# Editing a minibinder against a bacterial helix-turn-helix protein

The starting design is an 89-residue minibinder whose three helices sit against two regions of its target, a bacterial insertion element IS150 protein InsJ-like helix-turn-helix domain-containing protein.

Target sequence: MPKGKAKKRYTGEFKQQVVEAMQTEKLSYSEAARQFHVSDHKSVAQWERIYLEEGPEGLYVERRGRASAASGTQKERNPKLNKKVEEDLIAENQRLRAEVDYLKKLNALVLEEERRDKRRK

Starting design: SYEWLAGATTIEDVDRAFLREALRAGQESARELRRVLRLYDRLVGRIIREFEAEGELIAAAIVTEAYEDTSRTLVAMVRRAERAERAAQ

Computed backbone of the complex, before any changes:
């Protein structure tokens, strides 16, 4: 019995279908991955960026497995430091606080843009 | 209006809303798409500078990383739209 499960491969047509449906239905990457049975929602995010940058034809290009300069994956391997659990929680807290503060600033600026738009008689 | 930003609860949500609006605006013209890019650069660039001025360097770095990724995508979208318009002349 072959034990290996082949890595899921997706056609350009399928990737395009997923991206276009996600845009039309305003799905999150996770929702789209779940709806279309894509194993990793990061793949869906990558497909959307390619689609936007290169058009749908970019989804039909074979993997550019060499040196994807535009998406260079700089994944650090974290050492196995058990004390990192507290550090991970602190980092997540910092990210959440940054997002809250970002949204507050953005909302204020959007109101300013709305006032600017109204003054353009 | 700016209803297309309503409901965003994360930096990712905001960026996707801008990308979605850029896609819609590009259906009208490359000029409209570029207008979305300029708005994004102006608003988010100002937020980054405000975080830096406040000494919120971690927040500034987080937003800068997302901004650079999304700005790059928006620029590519503008360039595609401009090429398409030139080809149609």
């Amino acid at each position: 019995m072959p034990k290996g499960k082949a890595k899921k491969r997706y056609t350009g047509e399928f990737k395009q279908q997923v991206v276009e449906a996600m845009q039309t239905e305003k799905l999150s990457y996770s929702e789209a991955a779940r709806q279309f049975h894509v194993s990793d929602h990061k793949s869906v995010a990558q497909w959307e960026r390619i689609y936007l940058e290169e058009g749908p034809e970019g989804l039909y290009v074979e993997r550019r497995g060499r040196a994807s300069a535009a998406s260079g994956t700089q994944k650090e391997r974290n050492p196995k430091l058990n004390k990192k659990v507290e550090e991970d929680l602190i980092a997540e807290n910092q990210r959440l606080r940054a997002e809250v503060d970002y949204l507050k600033k953005l909302n204020a600026l959007v109101l300013e843009e709305e006032r600017r738009d109204k003054r353009r008689k | 209006s700016y209803e297309w930003l309503a409901g965003a609860t994360t930096i990712e949500d905001v960026d996707r809303a801008f990308l979605r609006e850029a896609l819609r605006a590009g259906q009208e013209s490359a000029r409209e798409l570029r207008r979305v890019l300029r708005l994004y650069d102006r608003l988010v660039g100002r937020i980054i500078r405000e975080f830096e001025a406040e000494g919120e360097l971690i927040a500034a770095a987080i937003v800068t990383e997302a901004y650079e990724d999304t700005s790059r995508t928006l620029v590519a979208m503008v360039r595609r739209a401009e090429r398409a318009e030139r080809a149609a002349q």

Binder helices 1 and 3 meet the target's N-terminal region, around Y29 and R49. All three also touch a helical stretch of the target running from Q94 to D117. Every structure and every change in binding here comes from computation, not experiment. Each mutant is compared with the reference, the best design so far, and edits always name binder residues.

## 1. What do I11K and R72V do together?

The pair is predicted to be neutral, so the start remains the reference. In helix 1, lysine packs against target E99 and Y102 as isoleucine does, and the backbone hydrogen bond to E99 survives. Position 72 only grazes target E53 either way.

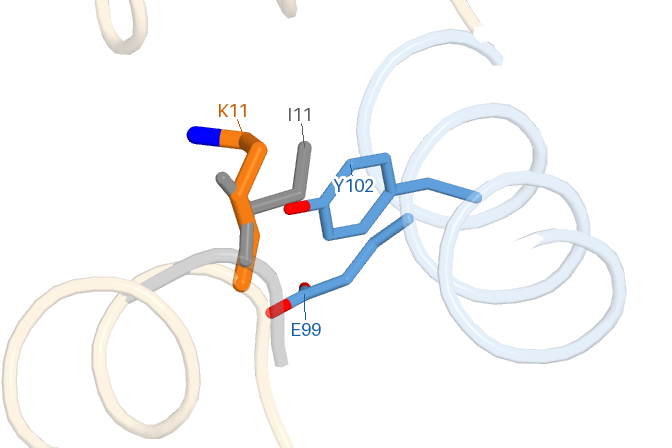
I11K beside target E99 and Y102, with the old side chain gray, the new one orange and target residues blue. Throughout, dashed lines are the polar contacts of just the one model drawn; the text counts only contacts that most of the models share.

## 2. How do T10F and L43Y fare?

Predicted binding is about the same, and neither is kept. Both rings inherit the old partners: target E99 for loop position 10, and target L106, L109 and E113 for position 43 in helix 2. These sites appear to tolerate extra bulk.

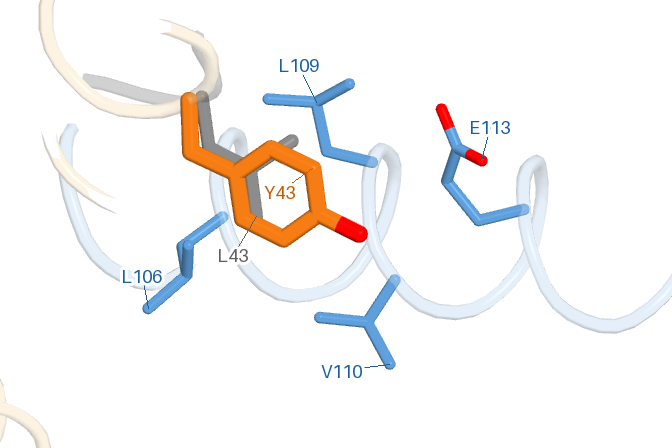
L43Y with target L106, L109, V110 and E113.

## 3. What happens with V14R?

Predicted binding is far weaker, and the edit is dropped. Binder V14, in helix 1, rests against target Y102 and L106. The mutant cannot be placed reliably, so its contacts are unknown, but a long, charged side chain probably suits this hydrophobic patch poorly.

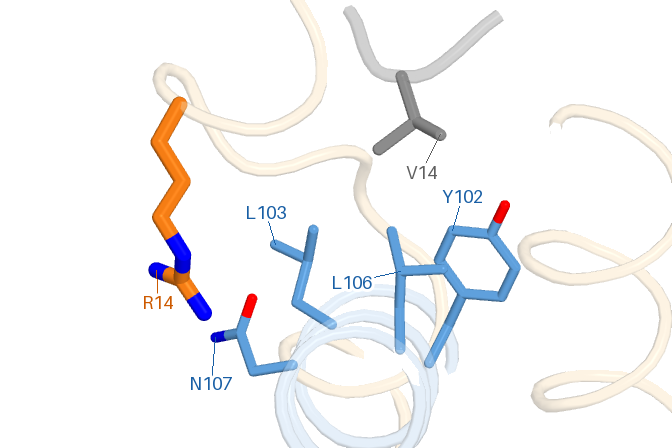
V14R laid onto the reference pose, with target Y102, L103, L106 and N107.

## 4. What comes of V44H with E56Q?

This mutant outperforms the reference in silico and replaces it. In helix 2, valine hardly reaches target Y102, whereas histidine packs against it and forms a hydrogen bond, as a polar ring can with tyrosine. Loop position 56 goes from no steady contact to brushing target D101. Histidine looks the likelier contributor, but neither edit is tested alone.

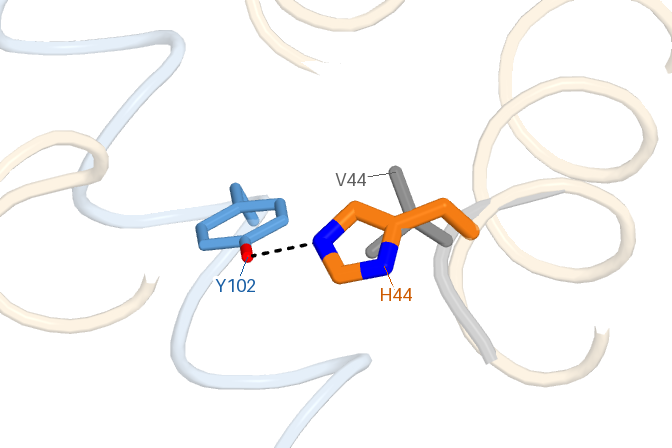
V44H beside target Y102.

## 5. How do I11V and L39V compare with the reference?

They perform about equally in silico and are set aside. The smaller valine at position 11 preserves the contacts with target E99 and Y102. At position 39 in helix 2, it largely gives up the packing against target E113, suggesting that this contact matters little.

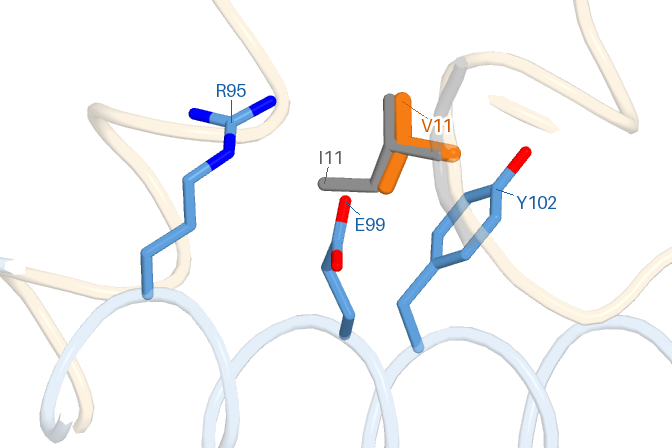
I11V with target R95, E99 and Y102.

## 6. What is the effect of L39K and E54D?

The effect is predicted to be neutral, and the reference stands. Binder K39 loses leucine's contact with target E113 and forms no steady pair with it, despite their opposite charges. Further along helix 2, the shorter aspartate retains glutamate's salt bridge to target K105.

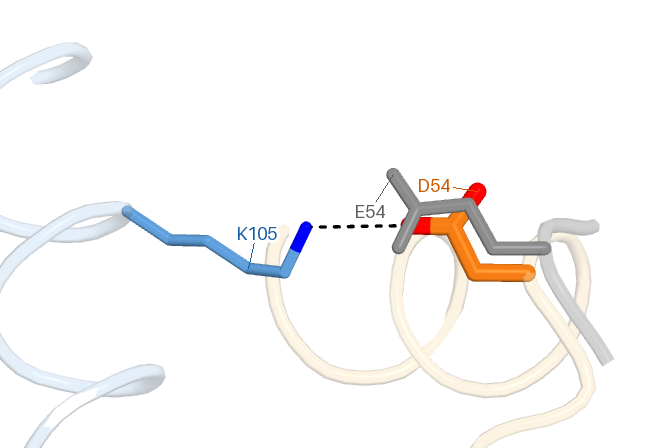
E54D beside target K105.

## 7. Where do L43Q and I62F lead?

Predicted binding hardly changes, so neither is carried forward. Binder Q43 still lies against target L106 and L109 but leaves E113. In helix 3, the larger F62 reaches beyond target R95 to Q94 and A98. The two changes may be individually minor or may cancel.

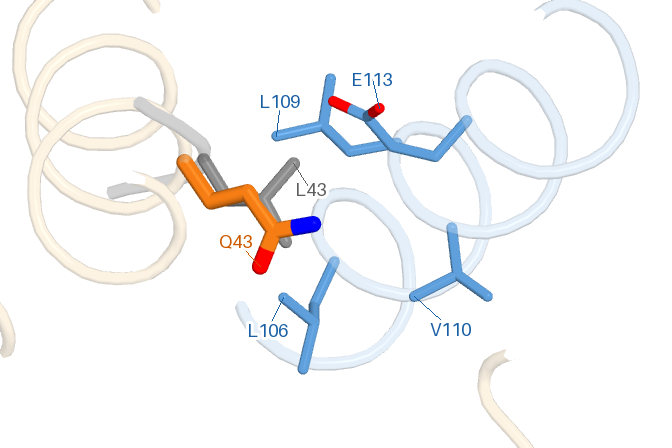
L43Q with target L106, L109, V110 and E113.

## 8. What does T9R do?

It is predicted to be neutral and is not kept. This loop position only skims target L103, as threonine or arginine, and the added charge finds no partner on the target.

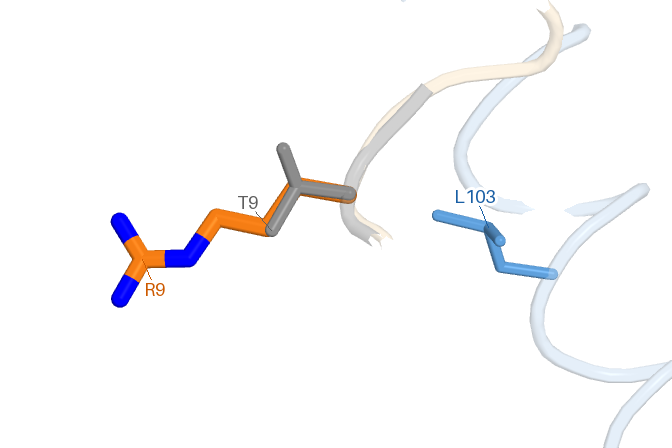
T9R beside target L103.

## 9. How does V14E fare alongside E54Y?

The mutant underperforms severely in silico and is discarded. No reliable pose shows what becomes of the packing against target Y102 and L106 or the salt bridge to target K105. Given V14R, a charge at position 14 is a plausible cause, though removing the acid at binder position 54 may contribute.

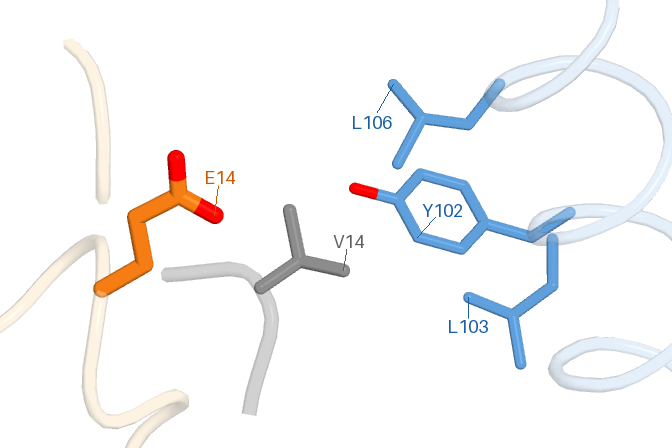
V14E laid onto the reference pose, with target Y102, L103 and L106.

## 10. What about Y2K with V14I?

Predicted binding is comparable, leaving the reference in place. Isoleucine keeps position 14 hydrophobic and adds target L103 to Y102 and L106. Near the binder's N terminus, lysine still touches target V110 and trades tyrosine's hydrogen bond to target D117 for a salt bridge.

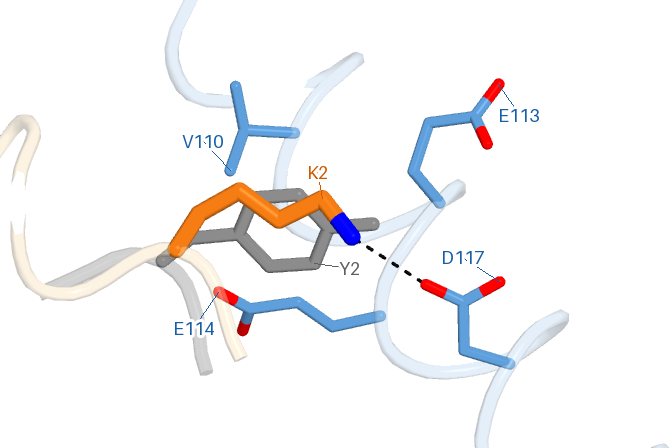
Y2K with target V110, E113, E114 and D117.

## 11. What follows from T10N?

The edit is predicted to be neutral and is left behind. Threonine rests against target E99, while asparagine only brushes E99 and L103, so this loop contact seems dispensable.

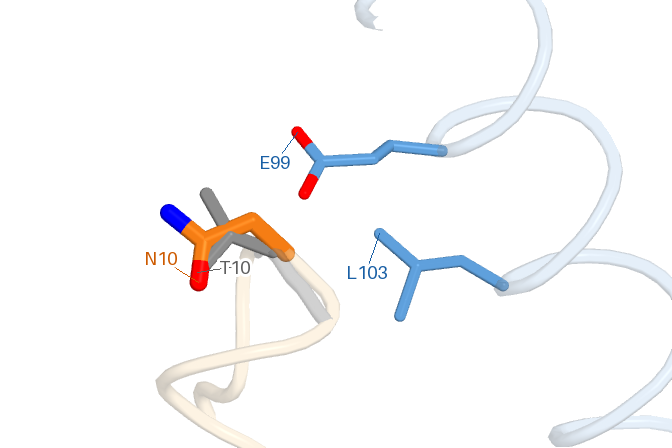
T10N with target E99 and L103.

## 12. How does Y2L perform?

It roughly matches the reference in silico and is not adopted. Leucine holds on to target V110 but loses the packing against E113 and E114 and the hydrogen bond to D117. Tyrosine's contacts with these acidic target residues apparently add little.

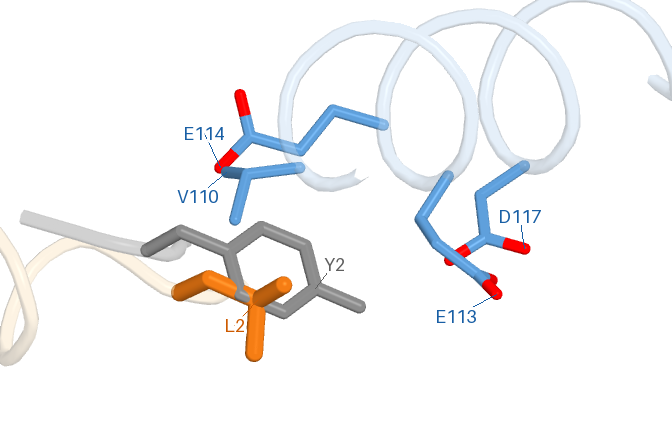
Y2L with target V110, E113, E114 and D117.

## 13. What is the result of R16H?

The edit is predicted to be beneficial, and this mutant becomes the reference. In helix 1, arginine packs against target Y29, hydrogen-bonds to the backbone of target L27 and forms a salt bridge with target E48. Histidine keeps Y29, adds target S28 and hydrogen-bonds to E48. Meanwhile, binder R20 takes over the L27 backbone and touches target K26. A more compact side chain may fit this target loop better and leave room for its neighbor.

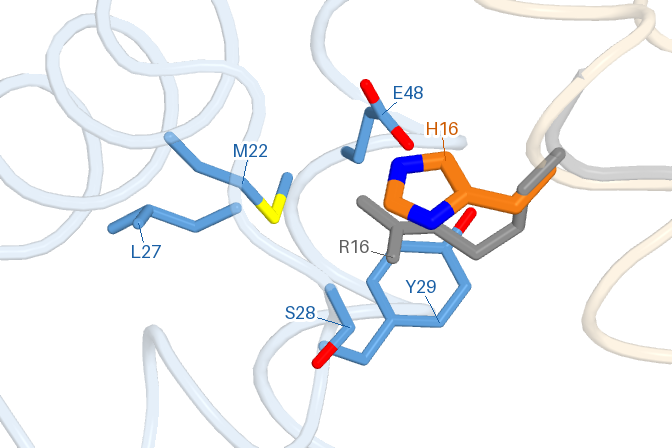
R16H with target M22, L27, S28, Y29 and E48.

## 14. What happens with T73W?

Predicted binding is weaker, so threonine stays. From helix 3, it hydrogen-bonds to target R49 and E53 and nestles against L52. Tryptophan makes no steady contact, the binder shifts, and binder H16 loses target S28 and E48. The large ring probably cannot fit where the small hydroxyl-bearing side chain does.

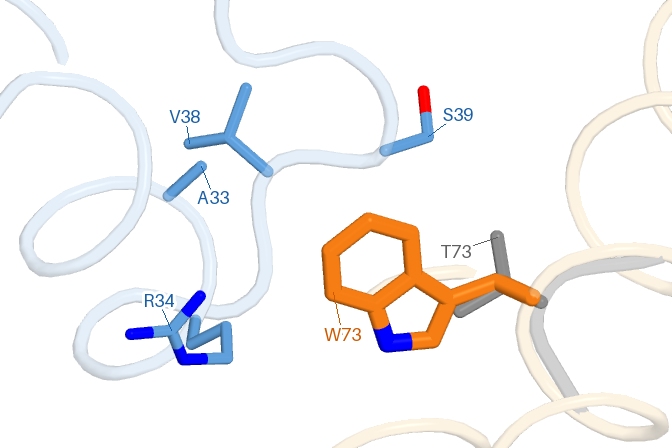
T73W with the old binder laid onto the new pose, showing target A33, R34, V38 and S39.

## 15. How do A76T and R80K work out?

The pair underperforms in silico and is dropped. In helix 3, position 76 still touches target E53. Lysine, however, loses arginine's packing against target E54 and the hydrogen bond to its backbone, while binder T73 loses its bond to target R49. These losses could explain the result, though the edits are not tested separately.

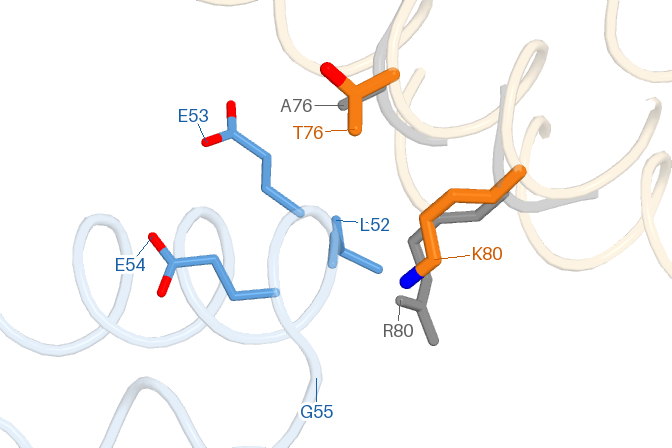
R80K and A76T with target L52, E53, E54 and G55.

## 16. What does H16Q do?

It is predicted to be neutral, so histidine remains. Glutamine also packs against target S28 and Y29, but hydrogen-bonds to the backbone of target L27 instead of to E48. The shared fit of a medium-sized polar side chain thus seems more important than the particular bond.

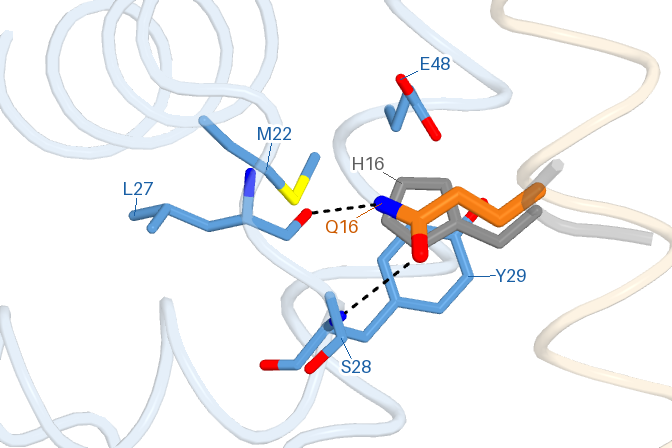
H16Q with target M22, L27, S28, Y29 and E48.

## Which design comes out best?

Mutant 13, carrying V44H, E56Q and R16H, is the best overall. Its predicted binding is far stronger than that of the start, and its interface is modelled with confidence.

Final design: SYEWLAGATTIEDVDHAFLREALRAGQESARELRRVLRLYDRLHGRIIREFEAEGQLIAAAIVTEAYEDTSRTLVAMVRRAERAERAAQ

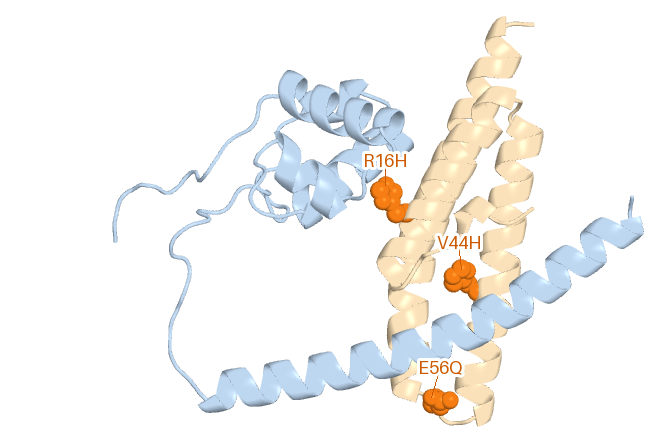
The final complex, with the target pale blue, the binder pale orange and the side chains from R16H, V44H and E56Q as orange spheres.

## What does this target want from a binder?

Along the target's C-terminal helical stretch, the predictions favor a hydrophobic valine or isoleucine at binder position 14, against target Y102 and L106. They also favor histidine at 44, beside Y102, at least when accompanied by Q56. Binder I47 and F51 pack into the same region, though neither is varied, and acids at 50 and 54 pair with target K105.

At the target's N-terminal region, the predictions prefer histidine or glutamine to arginine at binder position 16. They also favor keeping binder T73, small and polar, and the combination of A76 and R80.

Binder positions 2, 9, 10, 11, 39, 43, 62 and 72 tolerate the substitutions tried, with no predicted gain. The changes to avoid appear to be charge at 14, bulk at 73, and edits that cost helix 3 its hydrogen bonds to the target.